Engineer: The target is an OsmC family peroxiredoxin from Bacteroidota, with this sequence: METLQKTTNGVDINRLQGTIKAIEETPSIADFKFSASNRWIDGAYNVSSIKGFFGACQEDASREESFSLIADEPEILLGTNNGPNPTETLLHALASCITTTLVYHAAAKGIPLKSVSSTYEGDLDLHGFLALDLNVDPGFKVIRIKFEIEGEEELSMRQKQRLLDVGRQFSPVHSMISKAVPLEVVLN

The starting minibinder is: DRRRRVRRARRAYLDALARLERLRRRGEDVKEATREVWDAFYAYIDAYGHSPDELAAFMDRITPDL

Structure prediction before any mutation:
């Protein structure tokens, strides 16, 4: 229907602005809650389901079916290698979040992008995960990220760095990983 | 004018929210009312129209070096 809609980087600029202004006038629109559920199946294989969310003061009903995300492990970690493992999926979530944030900010500044790509590596020591050494943390010791950014018009290295800095600064997933978010866990 | 359109669209959105809340409190089916709230929300954000100067000014406050 809106084939003549103004977009930059595939982002609807008019709706981006409208959303910002609506939030400025009615701050409760910005209160969002995202949800997921998980079911263990067998061994390393488990499935998460994502469907509803709360936002703009209401529950979303636009998704007729859930998104399903599977987790597994490689065979060396006793899985069936039928899906990425949880730490690999965390790298995907981080990559997706930084990229979307970067692309949206570039679009809002009127900067058309030709390509954005990135690679992610995380170092993990299984002594922690397997509880073989209680002084070893089970999580990634470090995540290394490399970005390549190309504009439709040439961008200086300073401009590329600023885009990346903004992509990191305003990325929810980047924030949760770098600052540790509180977890509240209960057993029912 | 644009201001009047925005005010009307915002009121329609808030009215749709109020209707949805009344149905939820009564335990009634909310599927249609939920869809109507989303339609009103998108009409509300669309009512602001195109204003590239205002978006650029907002972005300049956040990322002035970009």
């Amino acid at each position: 229907m809106e084939t003549l809609q103004k977009t930059t980087n595939g982002v609807d600029i008019n709706r981006l602005q409208g959303t910002i202004k609506a939030i400025e006038e009615t701050p409760s629109i910005a209160d969002f809650k995202f949800s997921a559920s998980n079911r263990w199946i067998d061994g390393a294989y488990n499935v998460s389901s994502i469907k509803g969310f709360f936002g703009a003061c209401q529950e979303d009903a636009s998704r007729e079916e859930s998104f399903s995300l599977i987790a597994d492990e490689p065979e060396i970690l006793l899985g069936t290698n039928n899906g990425p493992n949880p730490t690999e999926t965390l790298l995907h979530a981080l990559a997706s979040c930084i990229t979307t944030t970067l692309v949206y900010h570039a679009a809002a500044k009127g900067i058309p992008l030709k390509s954005v790509s990135s690679t992610y590596e995380g170092d993990l020591d299984l002594h922690g995960f397997l509880a073989l050494d209680l002084n070893v943390d089970p999580g990634f010791k470090v995540i290394r990220i490399k970005f390549e950014i190309e504009g439709e018009e040439e961008l200086s290295m300073r401009q590329k760095q600023r885009l990346l800095d903004v992509g990191r600064q305003f990325s929810p997933v980047h924030s949760m990983i770098s600052k540790a978010v509180p977890l509240e866990v209960v057993l029912n | 004018d644009r201001r009047r359109r925005v005010r009307r669209a915002r009121r329609a959105y808030l009215d749709a929210l109020a209707r949805l809340e009344r149905l939820r409190r009564r335990g009634e089916d909310v599927k249609e009312a939920t869809r109507e709230v989303w339609d009103a929300f998108y009409a509300y954000i669309d009512a602001y129209g195109h204003s590239p100067d205002e978006l650029a000014a907002f972005m300049d406050r956040i990322t002035p070096d970009l």

Analyst: All structures and binding effects here are inferred by computation rather than observed.

Engineer: I'd welcome your opinion on whether Lys31→Gln, in the binder's second helix, pushes affinity up or down.

Analyst: Neither direction, according to the prediction. Neither lysine nor glutamine keeps a lasting contact with the target here, so removing the charge seems to cost nothing. The starting design remains the parent sequence, the one the next change is made on.

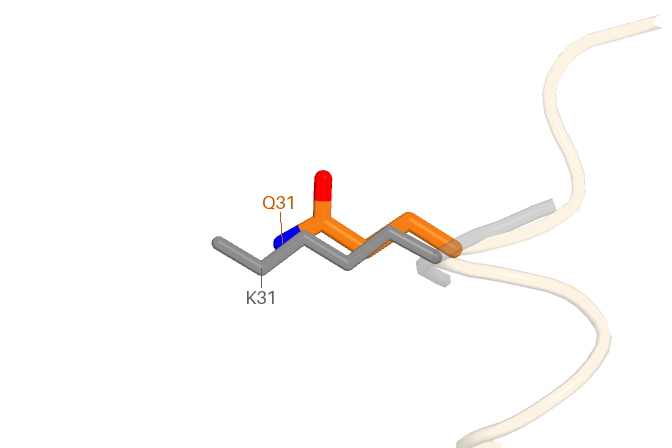
Binder Lys31→Gln, with the old side chain in gray and the new one in orange; target residues are blue in close-ups, though none is near enough to appear here. These views use one predicted model apiece and draw its polar contacts as dashes; the discussion ignores those that don't recur across predictions.

Engineer: Would Glu21→Arg, in the first helix, make the binder better?

Analyst: Probably not; predicted binding looks unchanged. The glutamate has no stable partner on the target, while the arginine hydrogen-bonds to the backbone of target Cys57. Elsewhere, binder Asp65 loses its salt bridge with target Arg158, which may offset the gain. The parent sequence keeps Glu21.

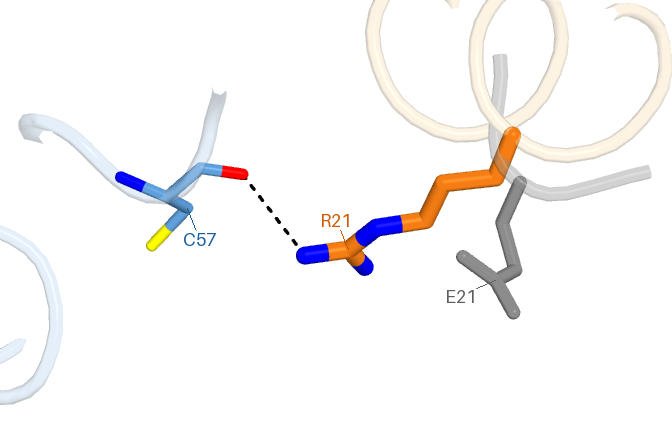
Binder Glu21→Arg beside target Cys57.

Engineer: Leu55→Gln in the third helix: keep or toss, binding-wise?

Analyst: Toss; predicted binding worsens. The leucine rests against target Gln17 and Ala108. Glutamine keeps Gln17 but leaves Ala108 for target Ile13 and Asn14, hydrogen-bonding to the latter. Binder His50 loses its own hold on Asn14, and binder Tyr48 parts from target Ala22, though binder His50 and Phe58 find other contacts. My inference is that this spot suits a nonpolar side chain, and that the new hydrogen bond merely replaces an existing one.

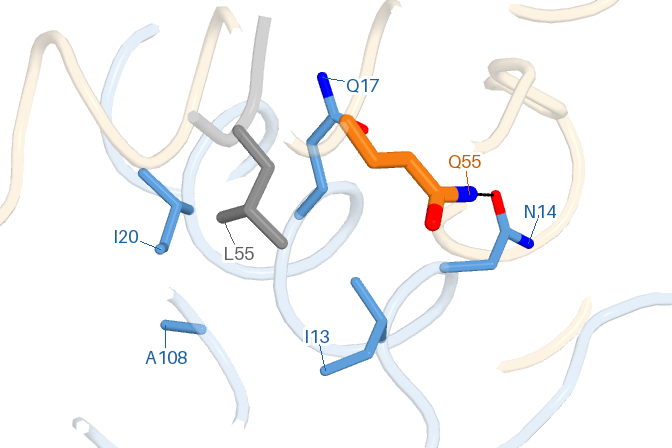
Binder Leu55→Gln among target Ile13, Asn14, Gln17, Ile20 and Ala108.

Engineer: Can you tell me whether Tyr44→Arg, in the second helix, improves this binder's affinity for the target?

Analyst: No, predicted affinity drops. Both side chains lie against target Ala22, and arginine adds a salt bridge with target Glu25 and a hydrogen bond to target Thr26. However, binder Arg10 loses its bond to that same threonine, and binder Asp65 loses its bridge to target Arg158. The arginine may be competing with Arg10 while covering the target helix less well than a flat ring does. Tyr44 stays.

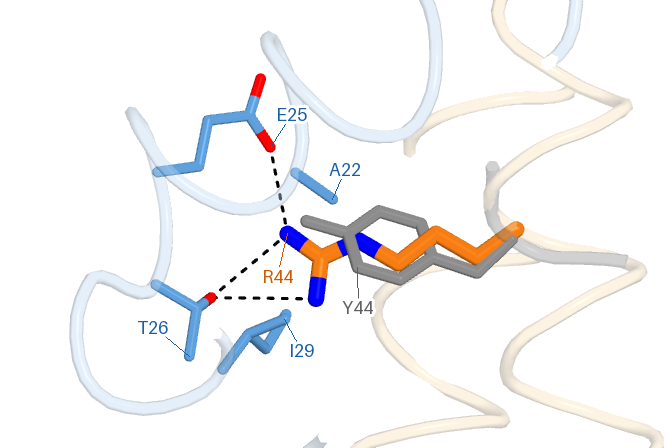
Binder Tyr44→Arg with target Ala22, Glu25, Thr26 and Ile29.

Engineer: Is the Thr34→Ser variant, changed in the second helix, going to bind the target worse?

Analyst: No, it is predicted to bind better. Threonine only grazes Glu59 and Ala61 in a target loop. Serine sits against Ala61 and hydrogen-bonds to its backbone, as well as to target Gln58 and Asp60. Next door, binder Arg35 gains contact with target Ser62 and a salt bridge with target Glu64. Serine is threonine without a methyl group, so the smaller residue plausibly lets the loop settle around its hydroxyl. Ser34 joins the parent sequence.

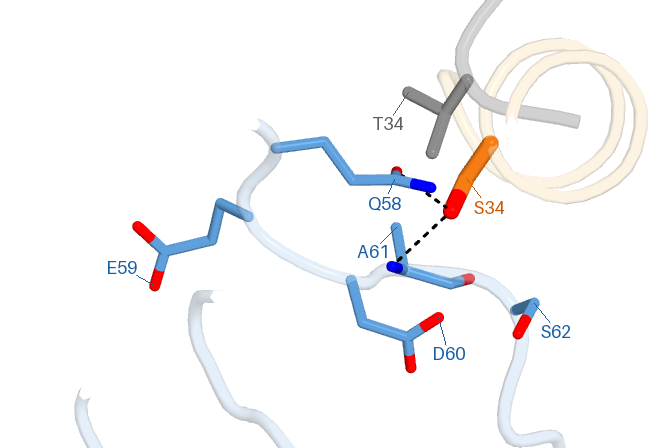
Binder Thr34→Ser with target Gln58, Glu59, Asp60, Ala61 and Ser62.

Engineer: Does Tyr42→Phe, also in the second helix, make this binder stickier to the target?

Analyst: No, it is modelled as about equally sticky. Either ring leans on target Arg15, which suggests that the aromatic surface supplies the contact and the hydroxyl adds little. The parent sequence keeps Tyr42.

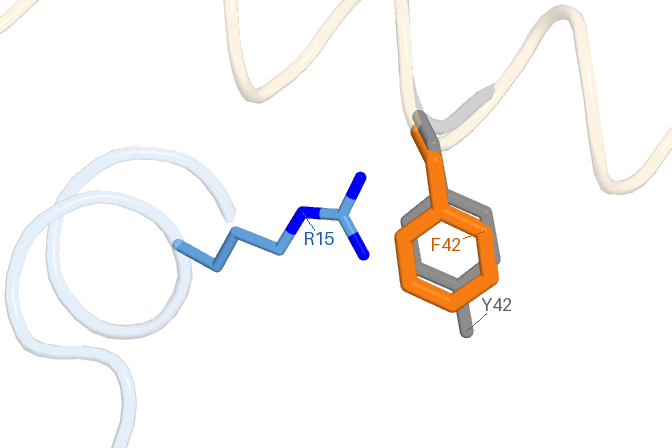
Binder Tyr42→Phe beside target Arg15.

Engineer: Does Lys31→Arg, earlier in that helix, push affinity up or down?

Analyst: Neither way, it seems from the prediction. In the current parent sequence, Lys31 forms a salt bridge with target Glu64. Arginine keeps the charge but gives up the bridge, only brushing target Ala61 and Ser62. That pairing may be dispensable because binder Arg35 also reaches Glu64. This change is not carried forward.

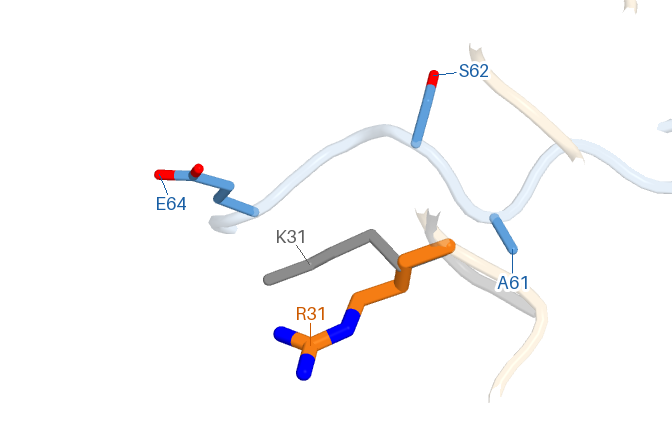
Binder Lys31→Arg near target Ala61, Ser62 and Glu64.

Engineer: Would Leu20→Ala, in the first helix, make the binder better?

Analyst: Probably not; computed binding is much the same. Leucine touches target Gln58, and the much shorter alanine has no sustained contact. A salt bridge between binder Asp65 and target Arg162 also disappears. Neither interaction appears essential, but with nothing gained, Leu20 stays.

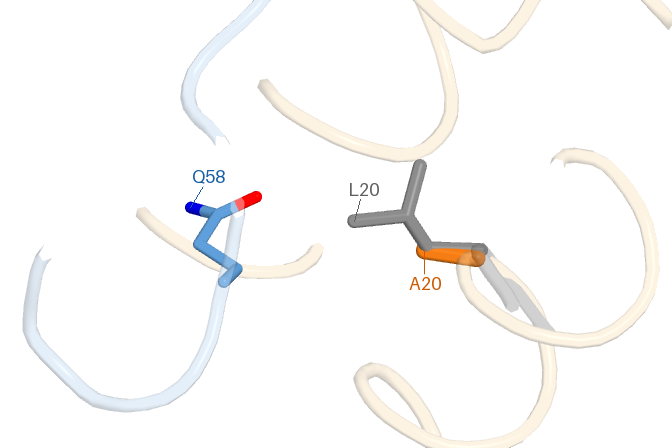
Binder Leu20→Ala with target Gln58.

Engineer: Arg35→Lys in the second helix: keep or toss?

Analyst: Either; predicted binding is unaffected. Arginine lies against target Ser62, hydrogen-bonds to its backbone and pairs with target Glu64. Lysine, with fewer ways to donate hydrogen bonds, retains only the packing against Ser62. Polar contacts at a surface compete with water, which may be why their loss matters so little. The parent sequence retains Arg35.

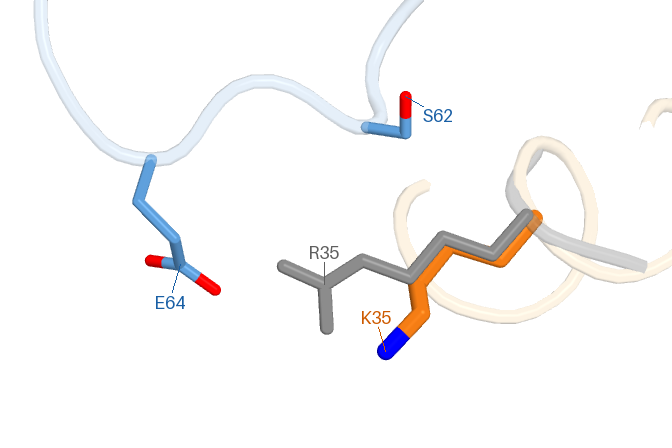
Binder Arg35→Lys with target Ser62 and Glu64.

Engineer: Can you tell me whether Leu17→Val, in the first helix, improves affinity?

Analyst: No, predicted affinity is steady. Leucine meets Cys57 and Gln58 in the target loop, while valine reaches only Cys57. A shorter aliphatic side chain is apparently enough here, though it offers no advantage. Leu17 stays.

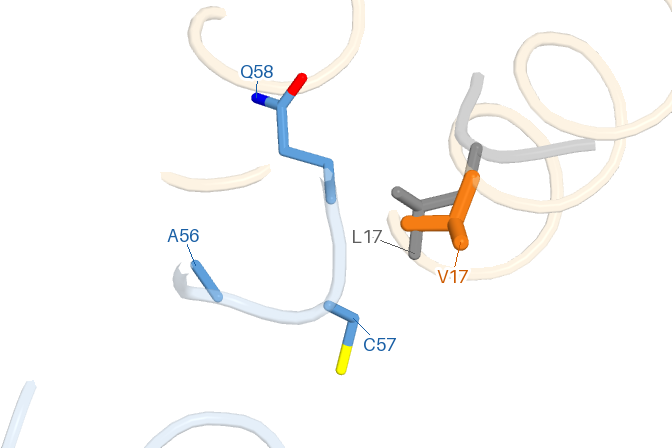
Binder Leu17→Val beside target Ala56, Cys57 and Gln58.

Engineer: At the same position, is the Leu17→Tyr variant going to bind the target worse?

Analyst: Yes, far worse in the prediction. Tyrosine loses the leucine's contacts with target Cys57 and Gln58 and finds no stable replacement. Binder Ser34 also lets go of target Ala61, and binder Arg35 no longer rests on target Ser62. A new hydrogen bond from binder Glu54 to target Gln17 does not compensate. Since valine is tolerated, I infer that the bulky ring fails to fit and unsettles the neighboring grip on the loop. The change is discarded.

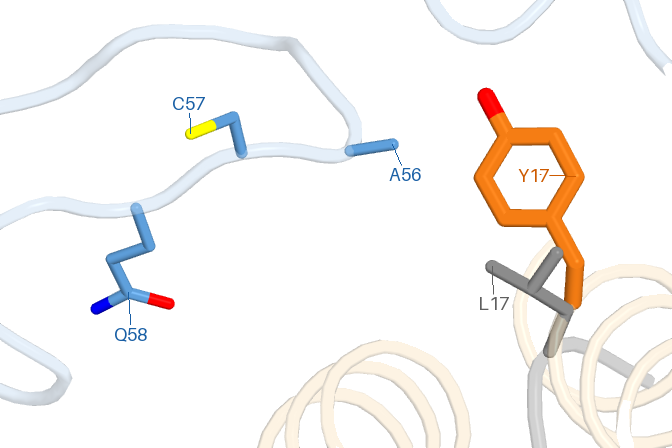
Binder Leu17→Tyr beside target Ala56, Cys57 and Gln58.

Engineer: Does Val37→Ala, in the second helix, make the binder stickier?

Analyst: No, it is expected to be about as sticky. Valine presses against target Gln58, which alanine scarcely reaches. Binder Leu20 and Ser34 lose their contacts with Gln58 too, but binder Trp38 gains hydrogen bonds to it and to the backbone of target Glu59. The loop seems to find a comparable arrangement. The parent sequence keeps Val37.

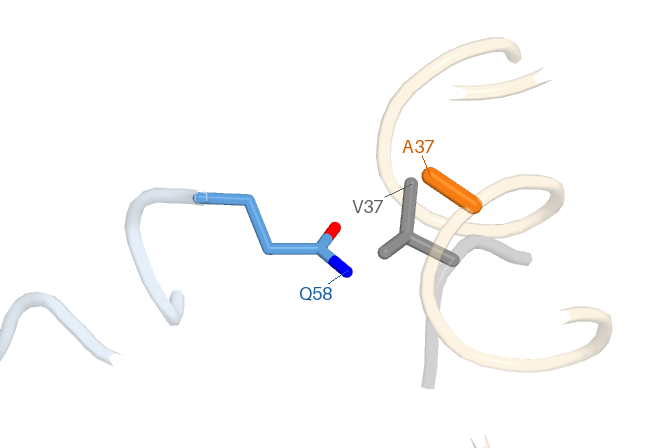
Binder Val37→Ala with target Gln58.

Engineer: What is your view of Ser51→Ala, in the loop before the binder's third helix: affinity up or down?

Analyst: Neither, as modelled. Serine hydrogen-bonds through its backbone to target Gln17, whereas alanine makes only a glancing contact there. Binder Asp65 also loses its bridge to target Arg162. Alanine has the same backbone groups, so the contacts don't explain why that hydrogen bond goes. This step leaves the parent sequence as it is.

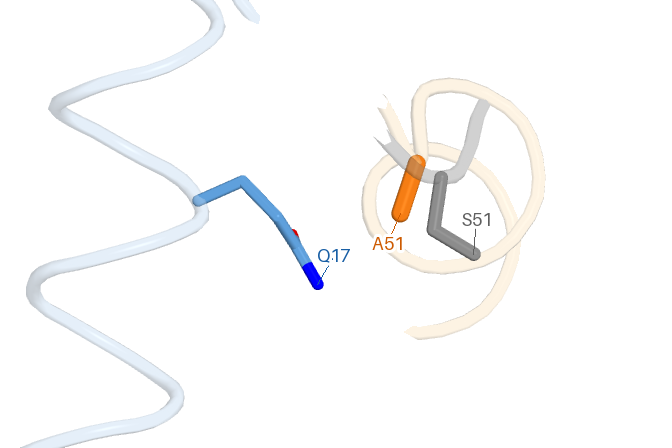
Binder Ser51→Ala near target Gln17.

Engineer: Would Met59→Phe, in the third helix, make the binder better?

Analyst: Probably, yes; predicted binding improves. Methionine lies against target Ala108 and Lys109. Phenylalanine keeps Ala108 and trades Lys109 for target Ile20 and His105, spanning two target helices. Around it, binder Leu55 reaches target Ile13, binder Thr63 hydrogen-bonds to His105, and the backbone of binder Ile62 bonds to target Arg162, although some packing against target Thr19, Lys109 and Val166 is lost. The broad, rigid ring probably fills this space better than a flexible chain. Phe59 joins Ser34 in the parent sequence.

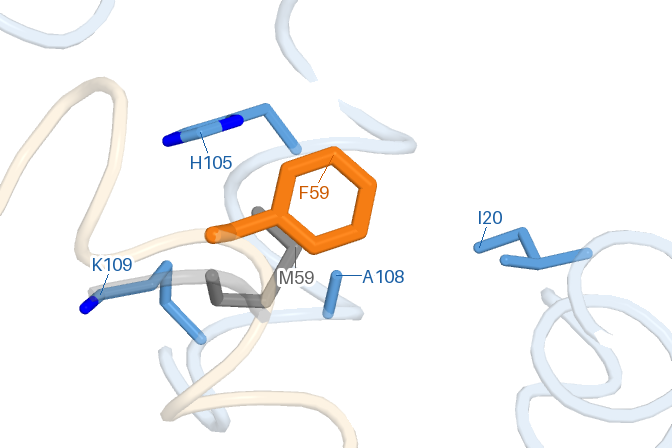
Binder Met59→Phe among target Ile20, His105, Ala108 and Lys109.

Engineer: Glu54→Met, in the same helix: keep or toss, binding-wise?

Analyst: Toss; computed binding worsens. Glutamate forms a salt bridge with target Lys21, while the uncharged methionine only skims Lys21 and target Gln17. Binder Thr63 also loses its hold on target His105, and regained packing against target Thr19, Lys109 and Val166 does not make up the difference. The change seems to give up a useful charge pair without finding a nonpolar pocket in return. Glu54 stays.

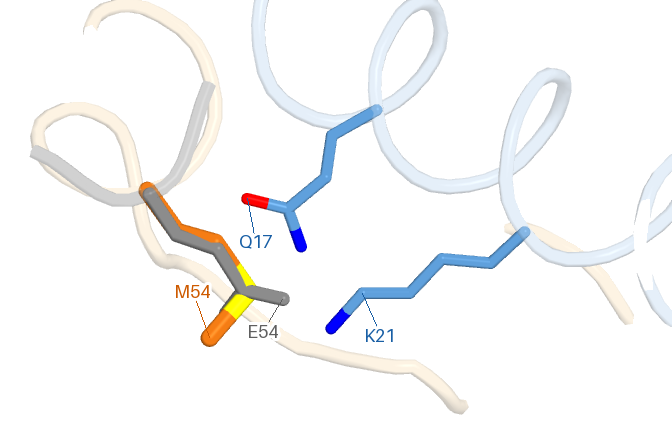
Binder Glu54→Met with target Gln17 and Lys21.

Engineer: Can you tell me whether Ser51→Asn, back in the binder's loop, improves affinity?

Analyst: No, predicted affinity holds level. Both residues make a backbone hydrogen bond to target Gln17. Together with the alanine result, this suggests that the side chain matters little among those tried. Ser51 stays.

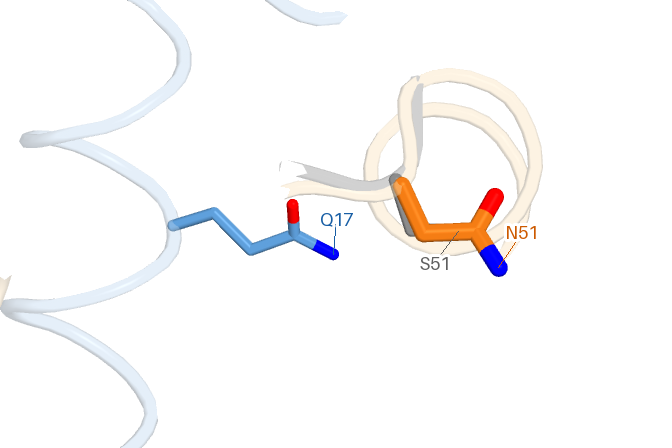
Binder Ser51→Asn near target Gln17.

Engineer: Which design comes out best overall?

Analyst: The one carrying Thr34→Ser and Met59→Phe. It is predicted to bind far better than the starting design, and its interface is modelled with confidence. Its sequence is: DRRRRVRRARRAYLDALARLERLRRRGEDVKEASREVWDAFYAYIDAYGHSPDELAAFFDRITPDL

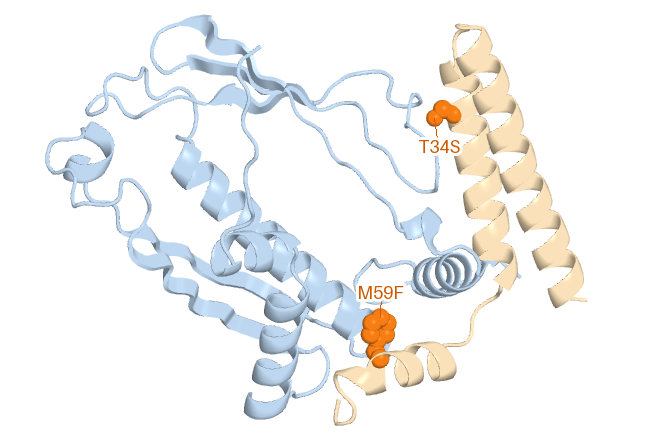
The whole final complex, with the target in pale blue, the binder in pale orange, and binder Ser34 and Phe59 as orange spheres.

Engineer: So what does this target want from a binder?

Analyst: Along the target loop from Phe53 to Glu64, the predictions favor a close fit with hydrogen bonds. That means a small serine at binder position 34 and an aliphatic residue, leucine or valine, at 17. Binder Tyr13, Trp38 and Phe41 also meet this loop, though no step tests them.

Along the target helix from Ile13 to Glu25, they favor tyrosine over arginine at binder position 44 and a negative charge at 54, facing target Lys21. Either tyrosine or phenylalanine serves at 42. Where that helix neighbors target His105 and Ala108, they favor nonpolar side chains, with leucine at binder position 55 and phenylalanine at 59.

The predictions argue against tyrosine at 17 most strongly, and also against glutamine at 55, arginine at 44 and methionine at 54. Binder positions 20, 21, 31, 35, 37 and 51 tolerate the single changes tried without benefiting. An added polar contact is not enough to improve predicted binding, particularly when another binder residue loses its bond to the same partner.